The target is a lipocalin-like protein from Flavobacteriaceae, possibly a single domain of it. The binder is a nanobody, and both chains are numbered sequentially as shown.

Target: MLITAQEKECFDIKNGKFKYLDSQSNEFIVKRIDSIQVDSCTTVNFVYHSKIHWKSECEYEMTVFKVNDSLYNQILGNVFEFKIMSIENNKIKLKTKTVNKKREMEYIMNILD

Starting nanobody: EVQLVESGGGLVQTGDSLRLSCAASGSISDYLAMAWFRQAPGKQRELVARVLNDGSTDYADFAKVRFTISRDTAKQTVYLQMSSLRPEDTAVYYCAVFRSISIYWGQGTQVTVSS

The site spans target strands, loops and a short helical stretch. At the start, the binder's Leu32, Ala33, Arg50, Leu52 and Phe98 gather around target Leu71, while its CDR3 loop also reaches Gln24, Asn26 and several aromatic residues. Every structure and outcome here is computed, not measured.

Q: What does L52Y+Y104T do to the starting design?

A: The pair ranks lower. In CDR2, Tyr52 touches target Leu71 as leucine did, but in CDR3 the short Thr104 hardly reaches target Gln24, where tyrosine rested. That loss may outweigh a new contact between binder Ile101 and target Ile75. The start remains the running best.

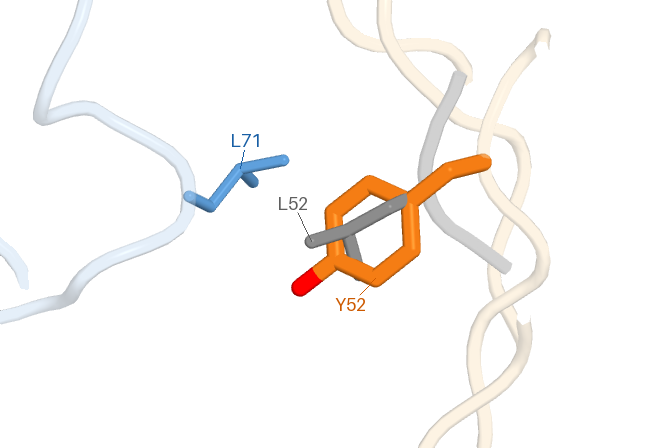
L52Y beside target Leu71, with the old side chain gray, the new one orange and target residues blue. Only one of the repeated predictions is pictured each time, with dashes for its possible hydrogen bonds; the text counts only contacts that most of the models share.

Q: How does R50Q+S102A+I103V fare?

A: It comes out far behind in the prediction, with no dependable pose, and is dropped. CDR2's Arg50 formed a salt bridge with target Asp69, which neutral glutamine cannot do. In CDR3, Ser102 only grazed target Asp22, while Ile103 lay against Asn26. No single mutation can be blamed.

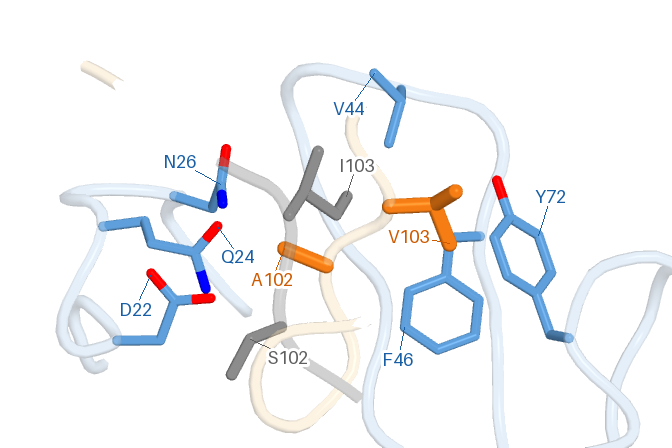
I103V and S102A near target Asp22, Asn26 and Val44.

Q: What follows from S56W+F98E+I103S?

A: The modelled interface deteriorates sharply, leaving the nanobody's placement uncertain. CDR2's Ser56 had no stable target contact. The other mutations put polar groups where Phe98 met target Leu71 and Tyr72 and where Ile103 met Asn26, plausibly sacrificing nonpolar packing. None is kept.

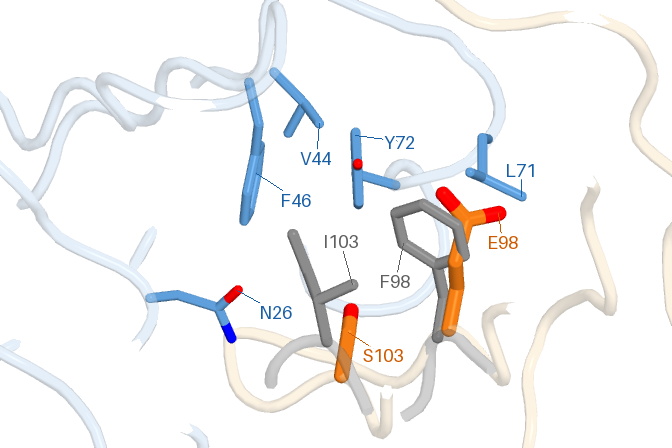
I103S and F98E overlaid on the earlier pose, with target Asn26, Leu71 and Tyr72.

Q: What is the effect of A33R+I101L?

A: It is predicted to be tolerated, ranking about level. In CDR1, the long Arg33 meets target Gln74, whereas alanine touched Leu71. Leu101 retains target Tyr48 and Phe80 and trades Phe46 for Ile75. These exchanges seem to balance, and the running best stands.

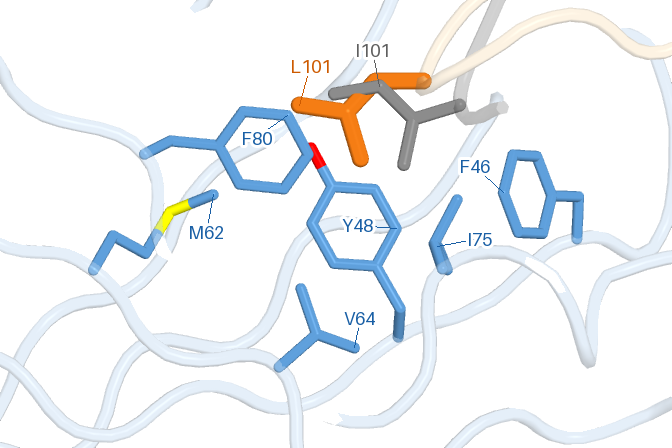
I101L among target Phe46, Tyr48, Ile75 and Phe80.

Q: Where does R50D+F98V rank?

A: Much lower, and without a trustworthy pose. Aspartate would set a negative charge near target Asp69, the former partner of Arg50, and valine offers Leu71 and Tyr72 less surface than a ring. Either could be responsible, and both are discarded.

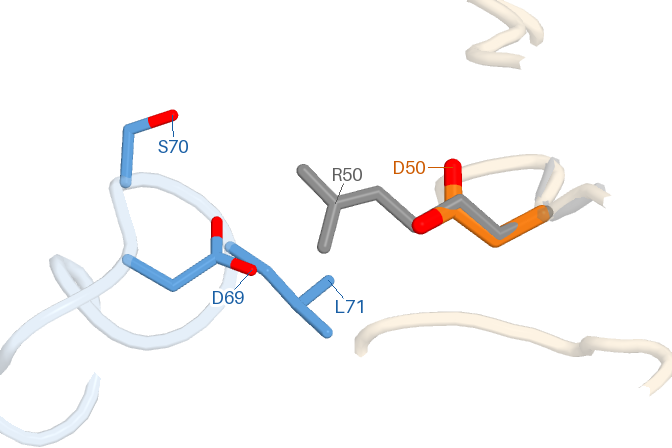
R50D overlaid on the earlier pose, beside target Asp69 and Leu71.

Q: How does F98Y+S102T compare?

A: The modelled interface improves. Tyr98 preserves the aromatic contact with target Leu71 and Tyr72. Where serine only brushed target Asp22, Thr102 hydrogen-bonds to both Asp22 and Asn26, perhaps because its extra methyl group steadies the hydroxyl. Although binder Ile101 slips away from target Tyr48 and Phe80, the pair becomes the running best.

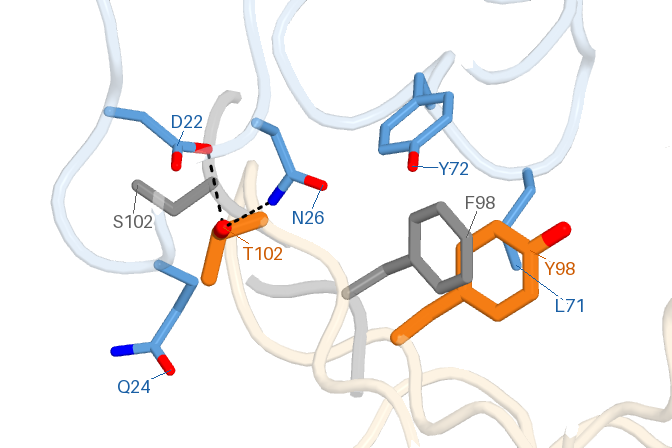
F98Y and S102T with target Asp22, Asn26, Leu71 and Tyr72.

Q: What happens with Y98E+T102S+I103S?

A: This is predicted to be very damaging, and no reliable pose emerges. The ring against target Leu71 and Tyr72 goes, as does the threonine bonded to Asp22 and Asn26. Ile103 bonded to Asn26 through its backbone, which serine shares, so any cost there would probably involve side-chain bulk. The step is set aside.

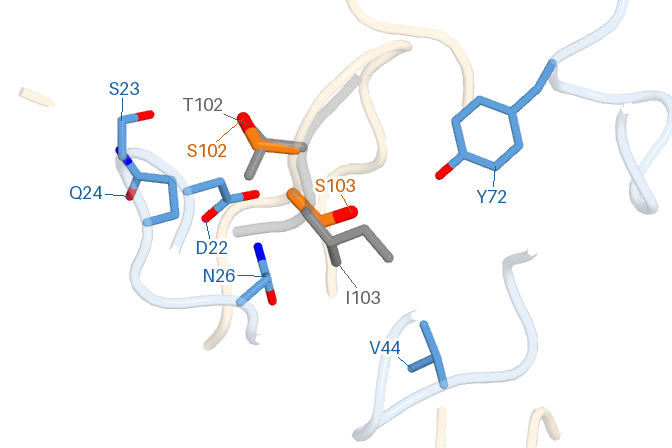
T102S and I103S overlaid on the earlier pose, near target Asp22 and Asn26.

Q: What does L32F+I101L+Y104H bring?

A: It comes out ahead in the prediction. In CDR1, the broader Phe32 adds target Tyr72 and Ile75 to leucine's contacts with Leu71 and Gln74. Leu101 keeps Ile75 and recovers Tyr48 and Phe80, while His104 stays against Gln24 and adds a hydrogen bond to it. Fuller hydrophobic packing may explain the gain, though the credit is shared. All three enter the running best.

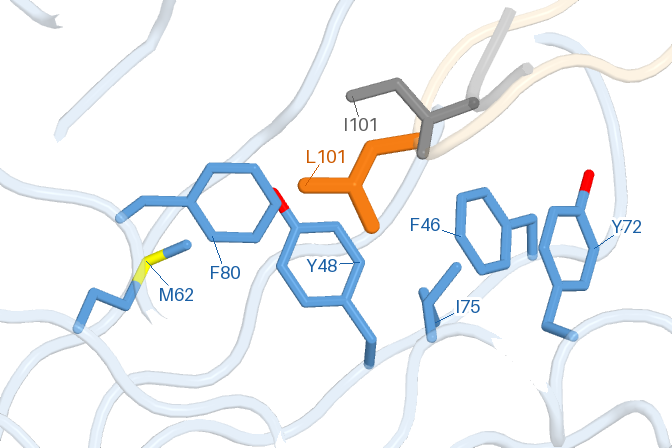
I101L beside target Tyr48, Ile75 and Phe80.

Q: How does L101M+H104Y turn out?

A: It ranks higher and becomes the running best. Met101 touches the same target residues as leucine, Tyr48, Ile75 and Phe80, and Tyr104 rests on Gln24 without histidine's hydrogen bond. Binder Ile103 regains contact with Asn26 beyond its backbone bond. Flexible methionine may fit more comfortably, but the contacts do not clearly explain the result.

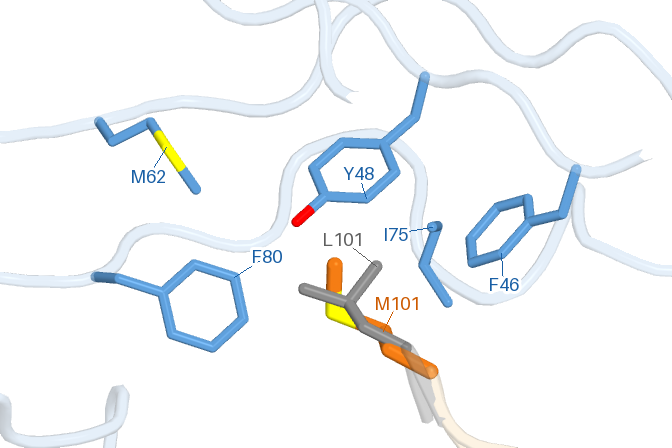
L101M among target Tyr48, Ile75 and Phe80.

Q: What comes of R50G+T102S?

A: The modelled interface deteriorates greatly. Gly50 loses the salt bridge to target Asp69 and nearly all contact with Leu71. Ser102 still bonds to Asp22 and gains a backbone hydrogen bond with Tyr72, but gives up Asn26 and Gln24. New framework contacts around target Val44 apparently cannot compensate, so the running best is retained.

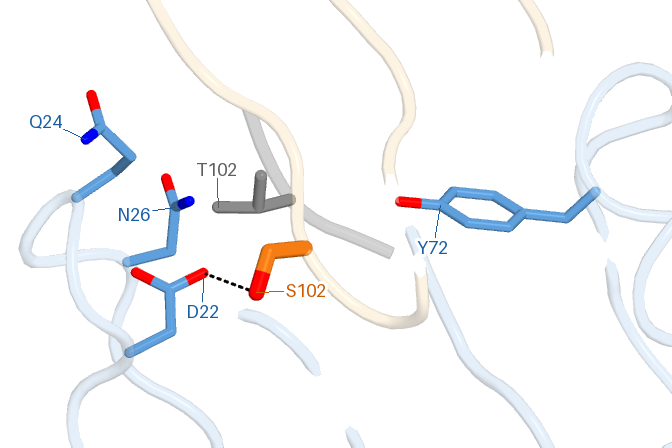
T102S with target Asp22, Gln24, Asn26 and Tyr72.

Q: What about R50Y+I103L?

A: The pair is predicted to be tolerated, with about the same ranking in a shifted pose. Tyr50 replaces the salt bridge with a hydrogen bond to target Asp69 and still touches Leu71, suggesting that a positive charge is not essential. Leu103 keeps the backbone bond to Asn26 but now leans on Tyr72, and binder Phe32 loses much of its packing. Neither mutation is carried forward.

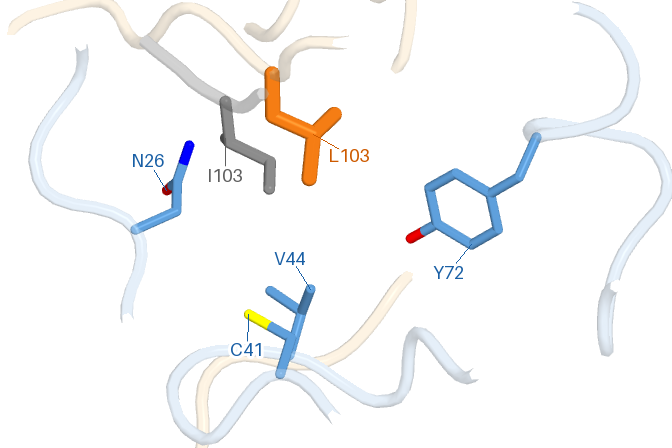
I103L near target Asn26, Val44 and Tyr72.

Q: How does F32W+L52I+Y104T perform?

A: It falls far behind in the prediction and is dropped. Trp32 retains only target Gln74, possibly because it is too bulky for phenylalanine's niche. Ile52 leaves Leu71, and although Thr104 still touches Gln24, binder Thr102 loses its bonds to Asp22 and Asn26.

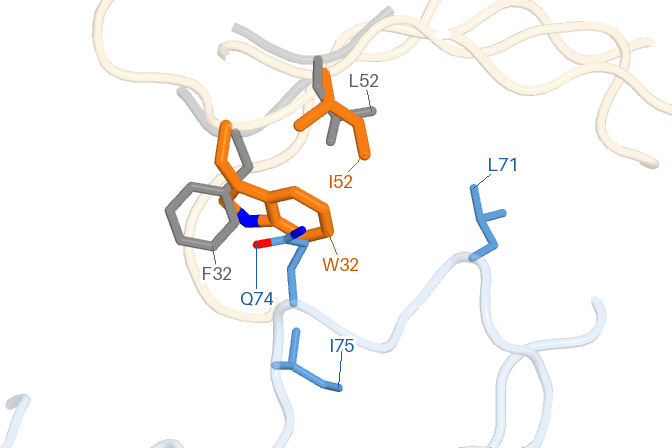
F32W and L52I near target Leu71, Gln74 and Ile75, with the old binder overlaid on the new pose.

Q: What is the result of F32Y+T102E?

A: A much lower ranking, so neither is kept. Tyr32 holds target Leu71 and Gln74 but loses Tyr72 and Ile75. Glu102 finds hydrogen bonds to target Ser23, yet lacks threonine's bonds to Asp22 and Asn26 and sits close to Asp22, where the like charges probably repel.

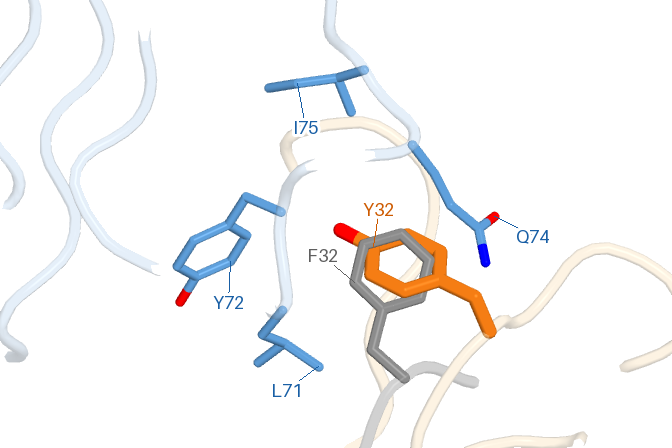
F32Y with target Leu71, Tyr72, Gln74 and Ile75.

Q: What does R50F+T102F+Y104G change?

A: It is predicted to be severely damaging, and the nanobody adopts a different pose. Phe50 moves to target Gln74 and Phe102 to Phe46, while Gly104 only skims Ser23. Neither ring can supply the former side-chain bonds to Asp69, Asp22 or Asn26, which may explain the move. The running best is unchanged.

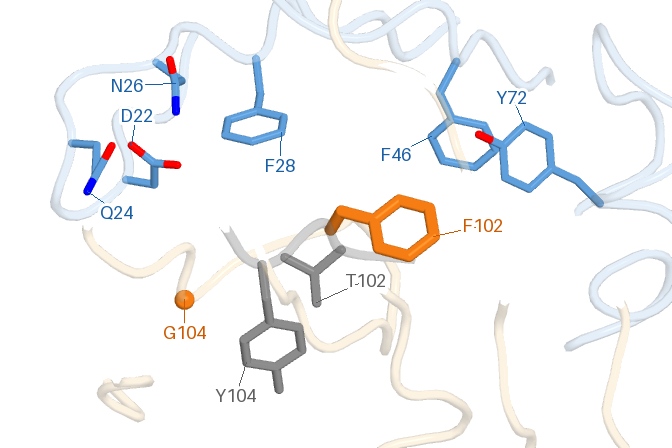
T102F and Y104G near target Asp22, Gln24, Asn26 and Phe46.

Q: Where does Y98F+M101D+Y104R land?

A: Far behind in the prediction, with no convincing pose, so it is discarded. Phe98 already sat against target Leu71 and Tyr72 in the starting design. A likelier culprit is the charged Asp101, replacing methionine among hydrophobic Tyr48, Ile75 and Phe80, though exchanging the ring beside Gln24 for arginine may contribute.

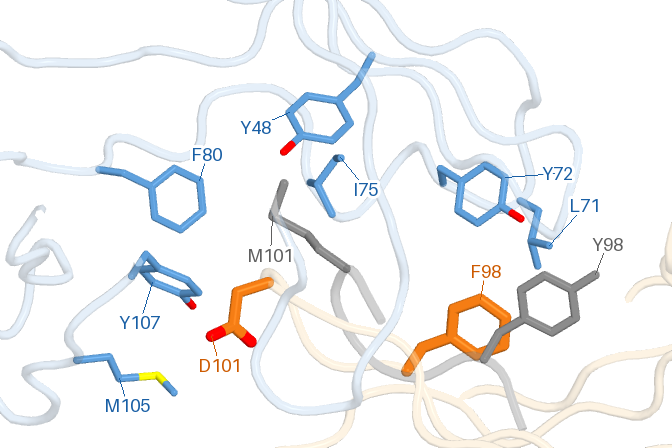
M101D and Y98F with target Tyr48, Leu71, Tyr72, Ile75 and Phe80.

Q: What does A33I+I103S do?

A: The modelled interface deteriorates drastically, and no pose can be trusted. Branched Ile33 might crowd target Leu71, which alanine touched, while Ser103 removes bulk that lay against Asn26 and Val44. Every variant with Ser103 ranks far lower, but each carries other mutations too. This pair is not kept.

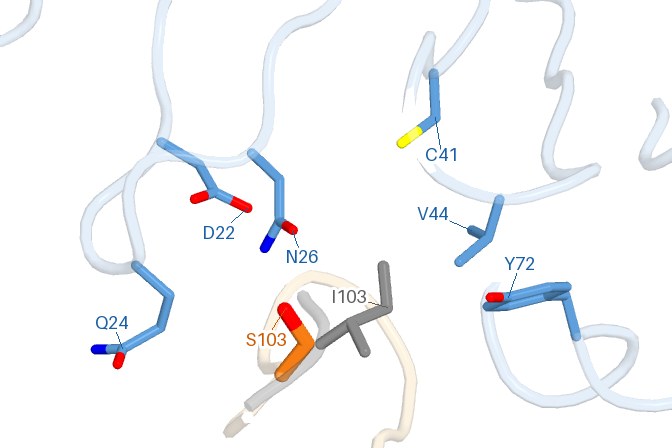
I103S overlaid on the earlier pose, near target Asn26 and Val44.

The overall best carries L32F+F98Y+I101M+S102T. It ranks far higher than the start, and its interface is predicted with confidence.

Final nanobody: EVQLVESGGGLVQTGDSLRLSCAASGSISDYFAMAWFRQAPGKQRELVARVLNDGSTDYADFAKVRFTISRDTAKQTVYLQMSSLRPEDTAVYYCAVYRSMTIYWGQGTQVTVSS

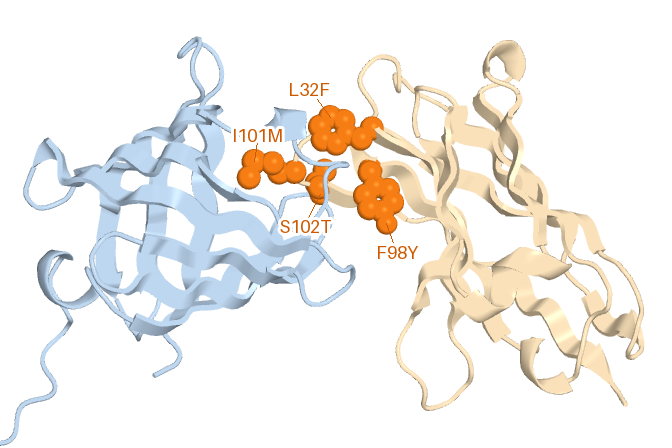
The final complex, with the target pale blue, the binder pale orange and side chains that differ from the start as orange spheres.

Against this target, the predictions favor close hydrophobic packing bordered by specific polar bonds. Around target Leu71 and Tyr72, they favor phenylalanine at binder position 32 and an aromatic ring at 98, supported by Ala33 and Leu52. Position 101 suits a nonpolar chain, methionine in the best design, reaching target Tyr48, Ile75 and Phe80.

Position 50 does best with a long side chain that can bond to target Asp69, either arginine or tyrosine. Threonine at 102 links target Asp22 and Asn26, isoleucine or leucine suits 103 with its backbone bonded to Asn26, and a ring at 104 covers Gln24. In the framework, Phe37 and Trp105 rest against target Val44, with Trp105 also bonding to Asn26.

The predictions disfavor acidic residues at 50, 98, 101 and 102, side chains larger than phenylalanine at 32, and smaller ones in place of Ile103 or Tyr104. Because every step combines mutations, these preferences remain inferences.